Researcher: The target is a DUF1579 domain-containing protein from Nocardiopsaceae, possibly a single domain of it.

Target sequence: MDVKESLSGLVGDWTGTNRLRMMPGDAYGESAASATVSFGAKGSLATIAYTWAYQGGPHEGLLVIGNGGKPDELVAVWADSWHQGPQWMECRGAIGADGVLNVRGSYAEDAGWRIRVDPNDPAHLRLAMDNIMPGADYQVVEAIYSRPE

Starting nanobody, numbered sequentially: QVQLVESGGGSVQAGGSLRLSCAASGNTSSIKTMGWFRQAPGKEREGVAALNTYDDNTYYADSVKGRFTVSLDNAKNTVYLQMNSLKPEDTALYYCAAVRSYSLASLFFPALIDYWGQGTQVTVSA

Predicted complex (target, then binder):
Amino acid sequence: MDVKESLSGLVGDWTGTNRLRMMPGDAYGESAASATVSFGAKGSLATIAYTWAYQGGPHEGLLVIGNGGKPDELVAVWADSWHQGPQWMECRGAIGADGVLNVRGSYAEDAGWRIRVDPNDPAHLRLAMDNIMPGADYQVVEAIYSRPE
Amino acid sequence: QVQLVESGGGSVQAGGSLRLSCAASGNTSSIKTMGWFRQAPGKEREGVAALNTYDDNTYYADSVKGRFTVSLDNAKNTVYLQMNSLKPEDTALYYCAAVRSYSLASLFFPALIDYWGQGTQVTVSA
């Protein structure tokens, strides 16, 4: 399985809701969200460009996912105007046995960030992000999208 | 090294306001995110508000949203916390914190903080 096979059913435009919390006990805050899934380099990579908002301000992010050197292996880069400031994150991972794309990068010495893309329901794009540290591995972002009318 | 010095703490009645300041000195160009933590007696230190220094994006704990405002004066390397509509539950020792990462997630866990201030007491009476 590769990026093209995994994401081909999701190409195009999406609208939905972004949910964000910062700590495991916090309630999620919601914002309207959009996403566009595209292929580049004749399917050798995919881009997921998305929008969301925090406290009245618009934000956007970009995830670029490519194939690694092994079957199911993924490489990715991620940038987000709120989470990341001016920097991007290099991530690596794999397509799981459940078909979910999982990539992980690092933002501090003992702290990681996992991005998950679930392609298994062609009617919904699902994007999630997790904070990973010693003693904590929990979801921070859940974005769920449907095809626009 | 970076040193952080808080000021502006004190006592106020519920409904009142206070403004905390935190001046950074030393190698301040290494600081990418700044914010505030607080610790009430018998509780763990918790994140209150944060911003990154690139574009002033902010984060607030749910318990302070709409009442507290974090801001940065880059020319003075000083972060502020404006606290309005104070409640007795806001009584705590307030700490300035700074990290060398733009990731706002760094400000949620005390273990990820690179620099701490000494703390300034805020006391809110009923």

Modeller: All structures and binding outcomes here are computed from modelled interfaces, not measured.

Researcher: The first trial is Y54W, in the binder's CDR2, where tyrosine rests against the target's loop residues Gly85 and Pro86. What's it likely to do to binding?

Modeller: Likely nothing, so the starting design remains the template. Tryptophan covers the same residues, and binder Tyr59 gains contact with target Trp82. Either flat ring seems to suit this patch.

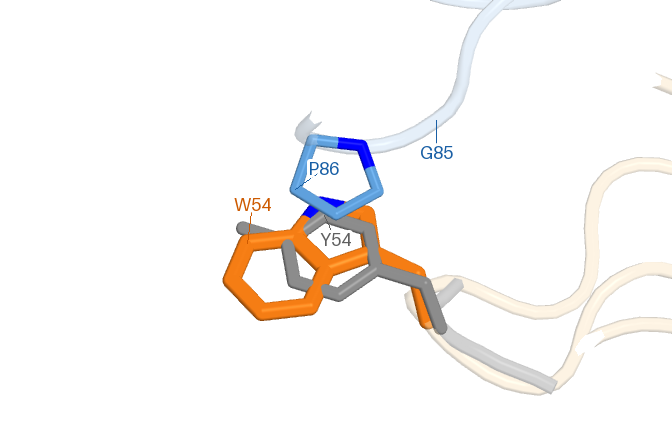
Y54W beside target Gly85 and Pro86, with the old side chain gray, the new one orange and target residues blue. These views use one predicted model apiece and draw its polar contacts as dashes; the discussion ignores those that don't recur across predictions.

Researcher: Binder Tyr59, also in CDR2, leans on target Met22. Does Y59E confer improved recognition?

Modeller: No, predicted recognition worsens sharply, and we keep the template. No reliable binding arrangement emerges. Glutamate probably fits poorly beside greasy methionine and the target's acidic Asp26.

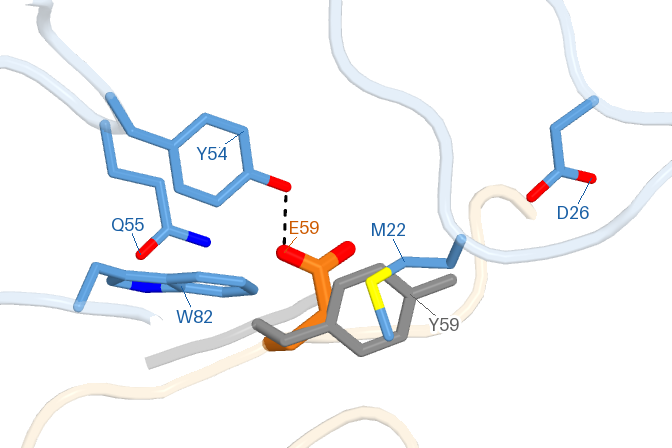
Y59E with target Met22, Asp26, Tyr54, Gln55 and Trp82.

Researcher: In CDR3, Ser101 hydrogen-bonds to the backbone of target Tyr107. Is S101E affinity-enhancing, affinity-reducing or neutral?

Modeller: Affinity-enhancing in the prediction, so it becomes the template. Glutamate loses that bond and only grazes target Gln87, Tyr107 and Ala108. The benefit may be indirect: binder Tyr59 now hydrogen-bonds to the target's Asp26 and Met22 backbone, and touches the target's Tyr54.

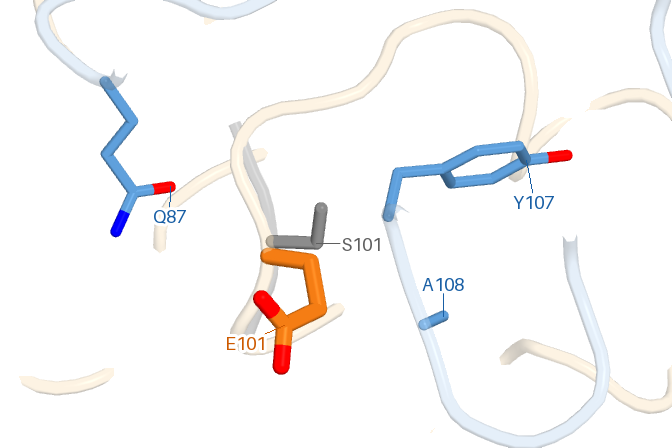
S101E with target Gln87, Tyr107 and Ala108.

Researcher: Does Y54K, replacing the ring against target Gly85 and Pro86, give better affinity than the template has?

Modeller: No, poorer predicted affinity, so it is dropped. Lysine just brushes Pro86, and binder Tyr59 loses its hydrogen bonds. A flexible, charged chain presumably covers this loop less well than a ring.

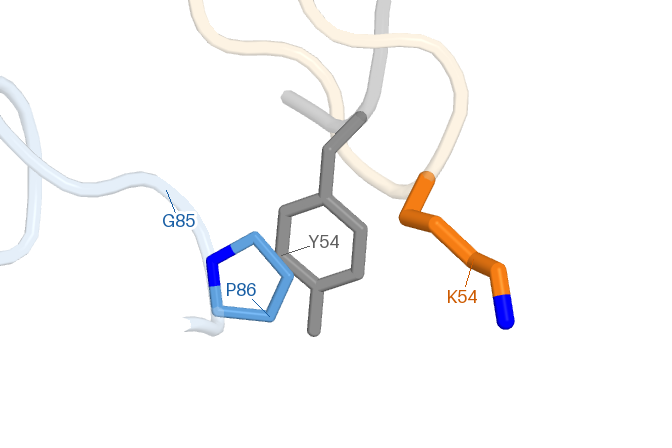
Y54K with target Gly85 and Pro86.

Researcher: What's Y54I, at that same contact, likely to do to binding?

Modeller: Likely diminish it greatly, and the template stands. The binder has no convincing placement. Hydrophobicity alone appears insufficient, as branched isoleucine lacks an aromatic face to lay against proline.

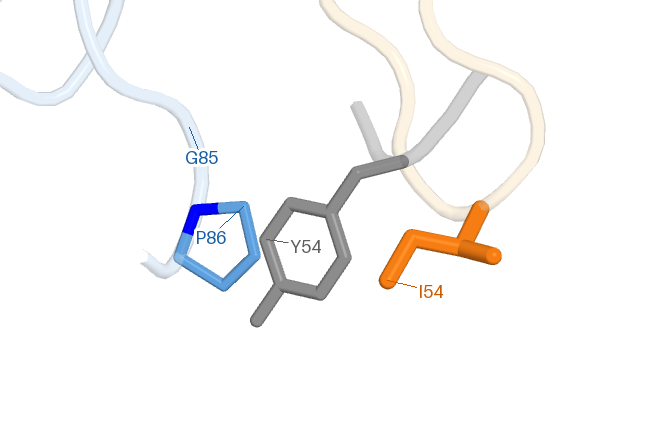
Y54I with target Gly85 and Pro86.

Researcher: Next is Y59R+S103D+L104F+F109A. Tyr59 has its hydrogen bonds and touches target Met22, Tyr54 and Trp82. In CDR3, Ser103 meets target Tyr107, Leu104 meets Trp82, and Phe109 meets Met133 and Tyr138. Does recognition improve?

Modeller: No, it is predicted to worsen greatly, and none is kept. The complex has no dependable arrangement. Adding charges while removing aromatic rings could disrupt the hydrophobic contacts, but no single mutation can be blamed.

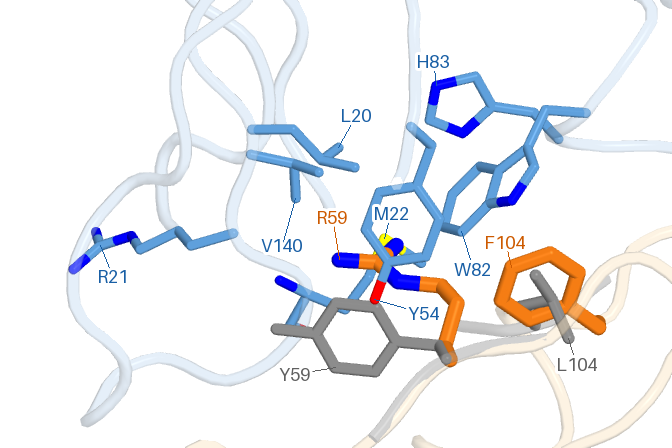
Y59R and L104F laid onto the earlier design's pose, with target residues including Met22, Tyr54, Trp82 and His83.

Researcher: CDR3's Tyr102 lies along the target loop from Gln84 to Gln87. How would you classify Y102N?

Modeller: Strongly affinity-reducing, by prediction, so tyrosine stays. The binder cannot be placed with confidence. Small, polar asparagine probably cannot replace the ring's broad coverage.

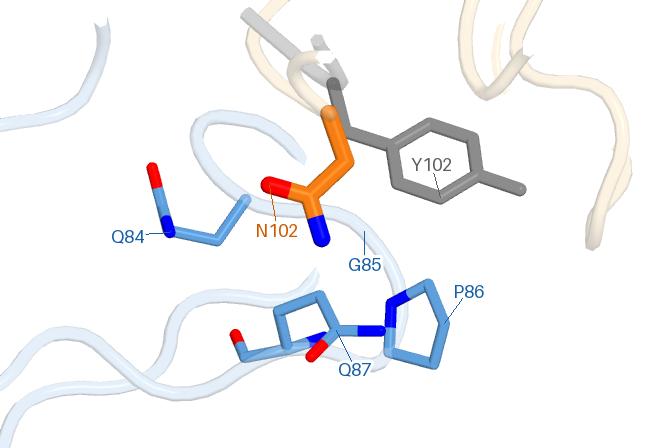
Y102N with target Gln84, Gly85, Pro86 and Gln87.

Researcher: Y59F removes the hydroxyl from the tyrosine that bonds to target Asp26 and the Met22 backbone. Does it give better affinity?

Modeller: No, poorer expected affinity, and the template is unchanged. Phenylalanine still contacts target Met22 and Trp82, but loses the hydrogen bonds and the contact with target Tyr54. The hydroxyl seems useful in this template.

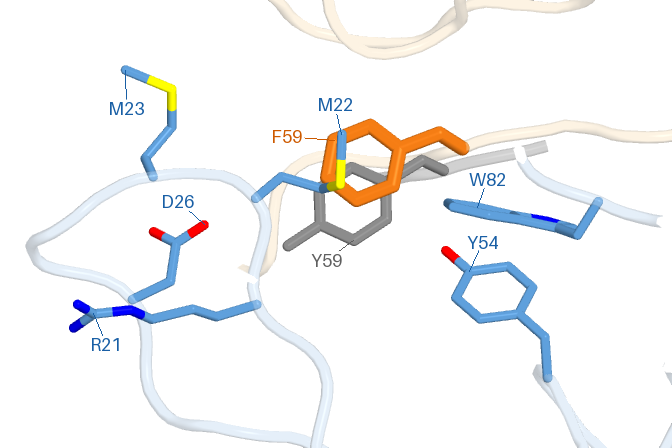
Y59F with target residues including Met22, Asp26, Tyr54 and Trp82.

Researcher: Ala105 in CDR3 touches target Tyr107. What's A105M likely to do?

Modeller: Likely enhance binding, and it joins the template. Methionine reaches target Trp82, Tyr107, Trp113 and Asn131, plausibly filling a largely aromatic hollow that alanine leaves open. Binder Tyr60 and Lys65 make new contacts with target Gln55. Tyr59 loses its hydrogen bonds and its Met22 contact, so those appear dispensable here.

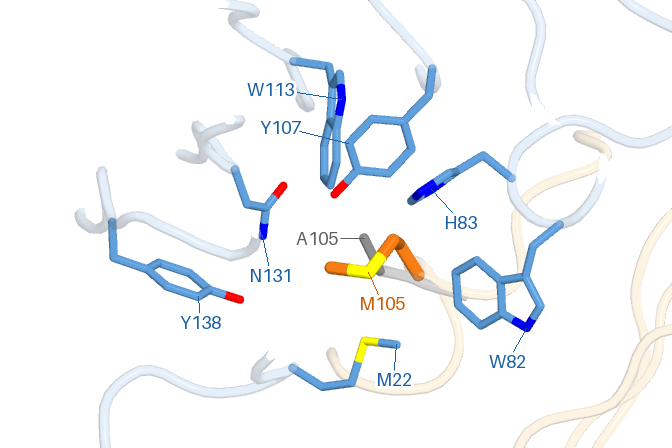
A105M with target residues including Trp82, Tyr107, Trp113 and Asn131.

Researcher: On this template, binder Tyr54 still sits against target Gly85 and Pro86. Does Y54W improve recognition here?

Modeller: No, predicted recognition is essentially unaffected, so tyrosine stays. The larger ring touches the same residues and apparently finds nothing more to grip.

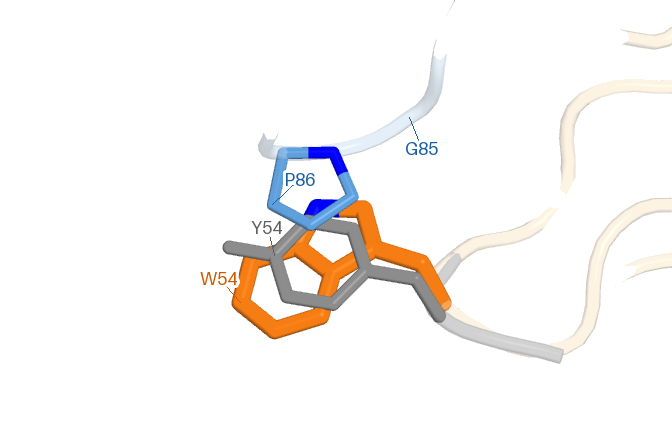
Y54W with target Gly85 and Pro86.

Researcher: CDR2's Asn52 only skims target Trp82 and Gly85. How would you classify N52R?

Modeller: Affinity-enhancing, as modelled, and it is carried forward. Arginine hydrogen-bonds to the backbone of target Ser81, Trp82 and His83; its reach and multiple donors probably suit the loop's carbonyls. Binder Ser103 and Leu104 also gain bonds to His83, and Phe108 meets Trp82. Binder Tyr54 and Tyr102 lose touch with Gly85, and Asn57 with Trp82.

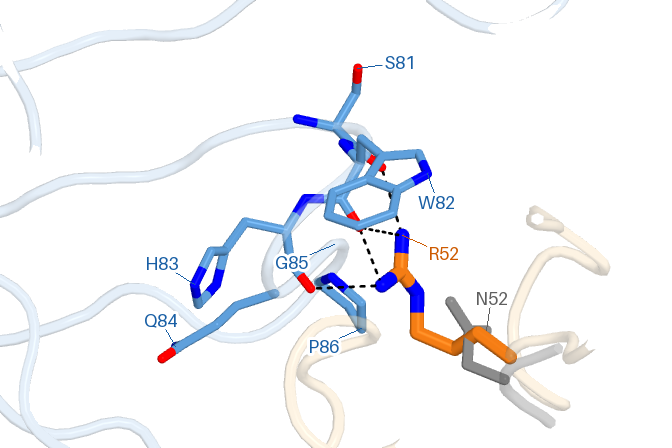
N52R with the target loop from Ser81 to Pro86.

Researcher: Thr58 in CDR2 bonds through its backbone to target Trp82. Does T58N give better affinity?

Modeller: No, about equal predicted affinity, so threonine stays. The bond persists, presumably because it does not depend on the side chain.

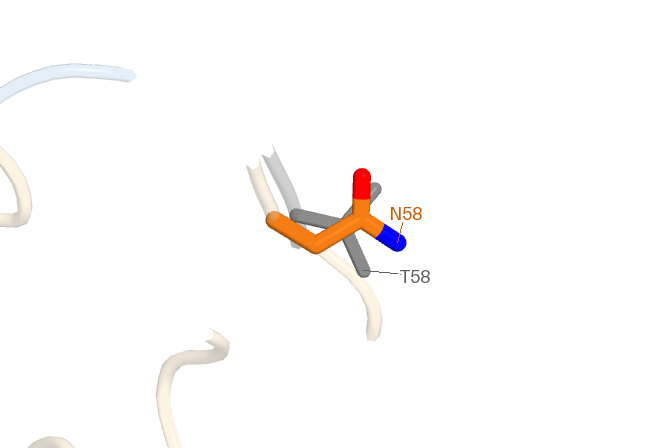
T58N, with no target residue close enough to be drawn.

Researcher: Now Y54F+L104W+M105V+S106W. Binder Tyr54 touches target Pro86, and Leu104 touches Trp82 and bonds to His83. Met105 fills its hollow, while Ser106 grazes target Tyr107 and Ala108. What's the likely effect on binding?

Modeller: Likely a large loss, so the set is discarded. Phe54 keeps target Pro86, Trp104 touches Trp82 and bonds to its backbone, and Trp106 finds no lasting partner. Val105 retains only Tyr107 and Asn131, and binder residues 52, 103 and 104 lose their bonds to His83. An underfilled hollow and a loosened loop could both contribute, though the mutations cannot be separated.

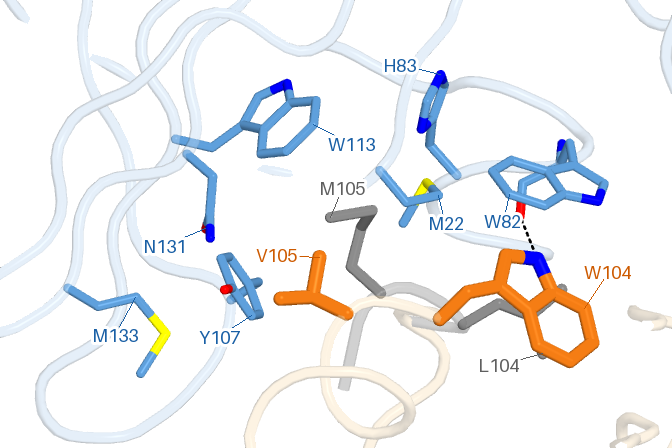
M105V and L104W with target residues including Trp82, His83, Tyr107, Trp113 and Asn131.

Researcher: Consider Y54W+D56G+V99A+F108L. Binder Tyr54 touches target Pro86, Asp56 and Val99 have no consistent target contact, and CDR3's Phe108 meets target Met22, Met23 and Trp82. Does recognition improve?

Modeller: Yes, predicted recognition improves, and all four enter the template. Trp54 keeps Pro86, Gly56 and Ala99 still lack steady partners, and Leu108 keeps the methionines but loses Trp82. Binder Tyr59 regains Met22, while binder Asp62 comes near the like-charged target Asp26. These contacts don't explain the gain, and no mutation can take individual credit.

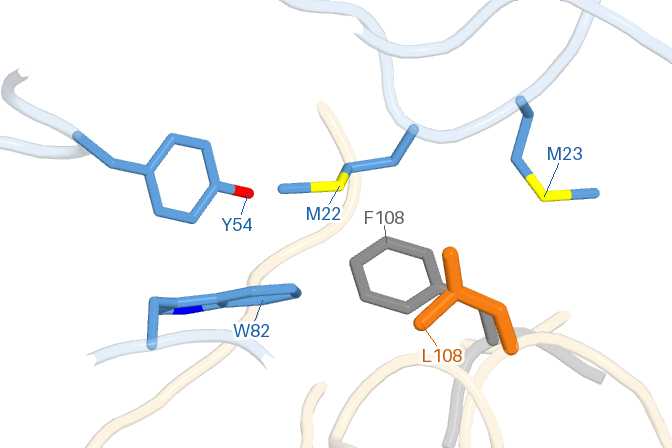
F108L with target Met22, Met23, Tyr54 and Trp82.

Researcher: Leu104 rests on target Trp82 and forms a backbone-to-backbone bond with His83. How would you classify L104I?

Modeller: Affinity-reducing in the prediction, so leucine stays. Isoleucine keeps both interactions, but the surroundings shift. Binder Arg52 and Trp54 gain target Gly85, and Met105 gains Met22. Meanwhile, Arg52 loses its His83 bond, Tyr60 its Gln55 bond, and Tyr102 its Gln84 contact. Branching nearer the backbone may alter how the loops sit.

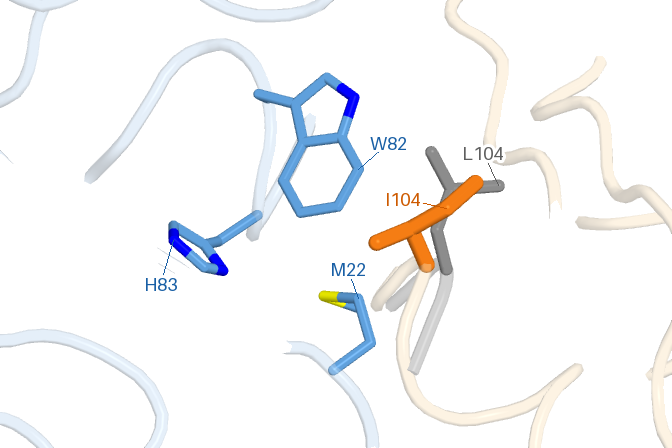
L104I with target Met22, Trp82 and His83.

Researcher: Take D55T+T58N+Y59F+Y102S. Binder Asp55 grazes target Ser81 and Gly85, Thr58 bonds to Trp82, Tyr59 touches Met22 and Trp82, and Tyr102 covers Gln84, Pro86 and Gln87. Does this give better affinity than the template?

Modeller: No, much poorer predicted affinity, and the template holds. Thr55 has no stable contact, Asn58 keeps the backbone bond, and Phe59 adds target Tyr54. Ser102 trades ring packing for hydrogen bonds to Gln87 and the Gly85 backbone. Binder Tyr60's bond and Lys65's contact with target Gln55 disappear, as does Ser103's bond to His83. The earlier Y102N and Y59F results make positions 102 and 59 suspects, without isolating either.

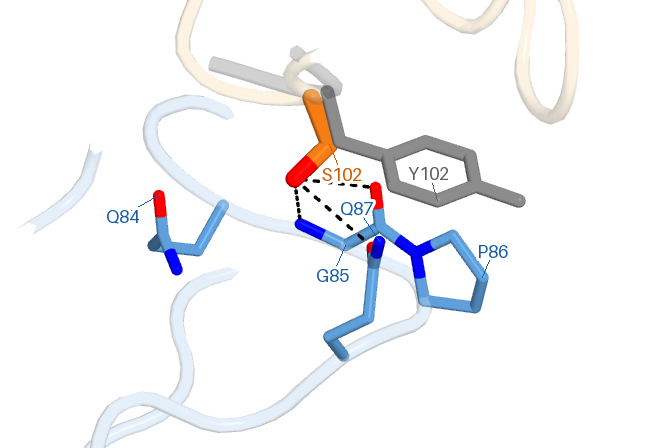
Y102S with target Gln84, Gly85, Pro86 and Gln87.

Researcher: Which design is best overall?

Modeller: The one carrying N52R+Y54W+D56G+V99A+S101E+A105M+F108L. It is predicted to bind far better than the starting nanobody, with a confidently modelled interface.

Its sequence is: QVQLVESGGGSVQAGGSLRLSCAASGNTSSIKTMGWFRQAPGKEREGVAALRTWDGNTYYADSVKGRFTVSLDNAKNTVYLQMNSLKPEDTALYYCAAAREYSLMSLLFPALIDYWGQGTQVTVSA

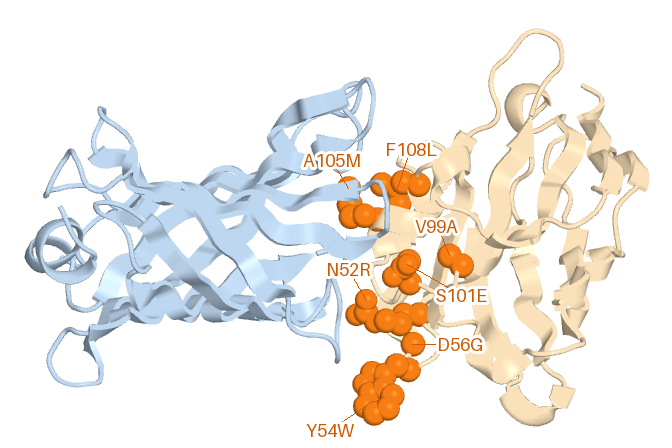
The final complex, with the target pale blue, the binder pale orange and the mutated side chains as orange spheres.

Researcher: What does this target want from a binder?

Modeller: The predictions favor a close grip on the target loop from Ser81 to Gln87. That means arginine at binder position 52 to bond to its backbone, tyrosine or tryptophan at 54, tyrosine at 102, and leucine at 104 against Trp82. Binder Asn57, Thr58 and Ser103 add hydrogen bonds, with 58 also tolerating asparagine.

They also favor a long, flexible hydrophobic side chain at 105, like methionine, among target Trp82, Tyr107 and Trp113, and glutamate over serine at 101. Binder Tyr59, Leu108, Phe109 and Leu112 cover the methionine-rich surface around target Met22, Met23 and Met133, while framework Tyr60 and Lys65 meet target Gln55.

The predictions argue against lysine or isoleucine at binder position 54, glutamate or loss of the hydroxyl at 59, small polar residues at 102, and isoleucine at 104.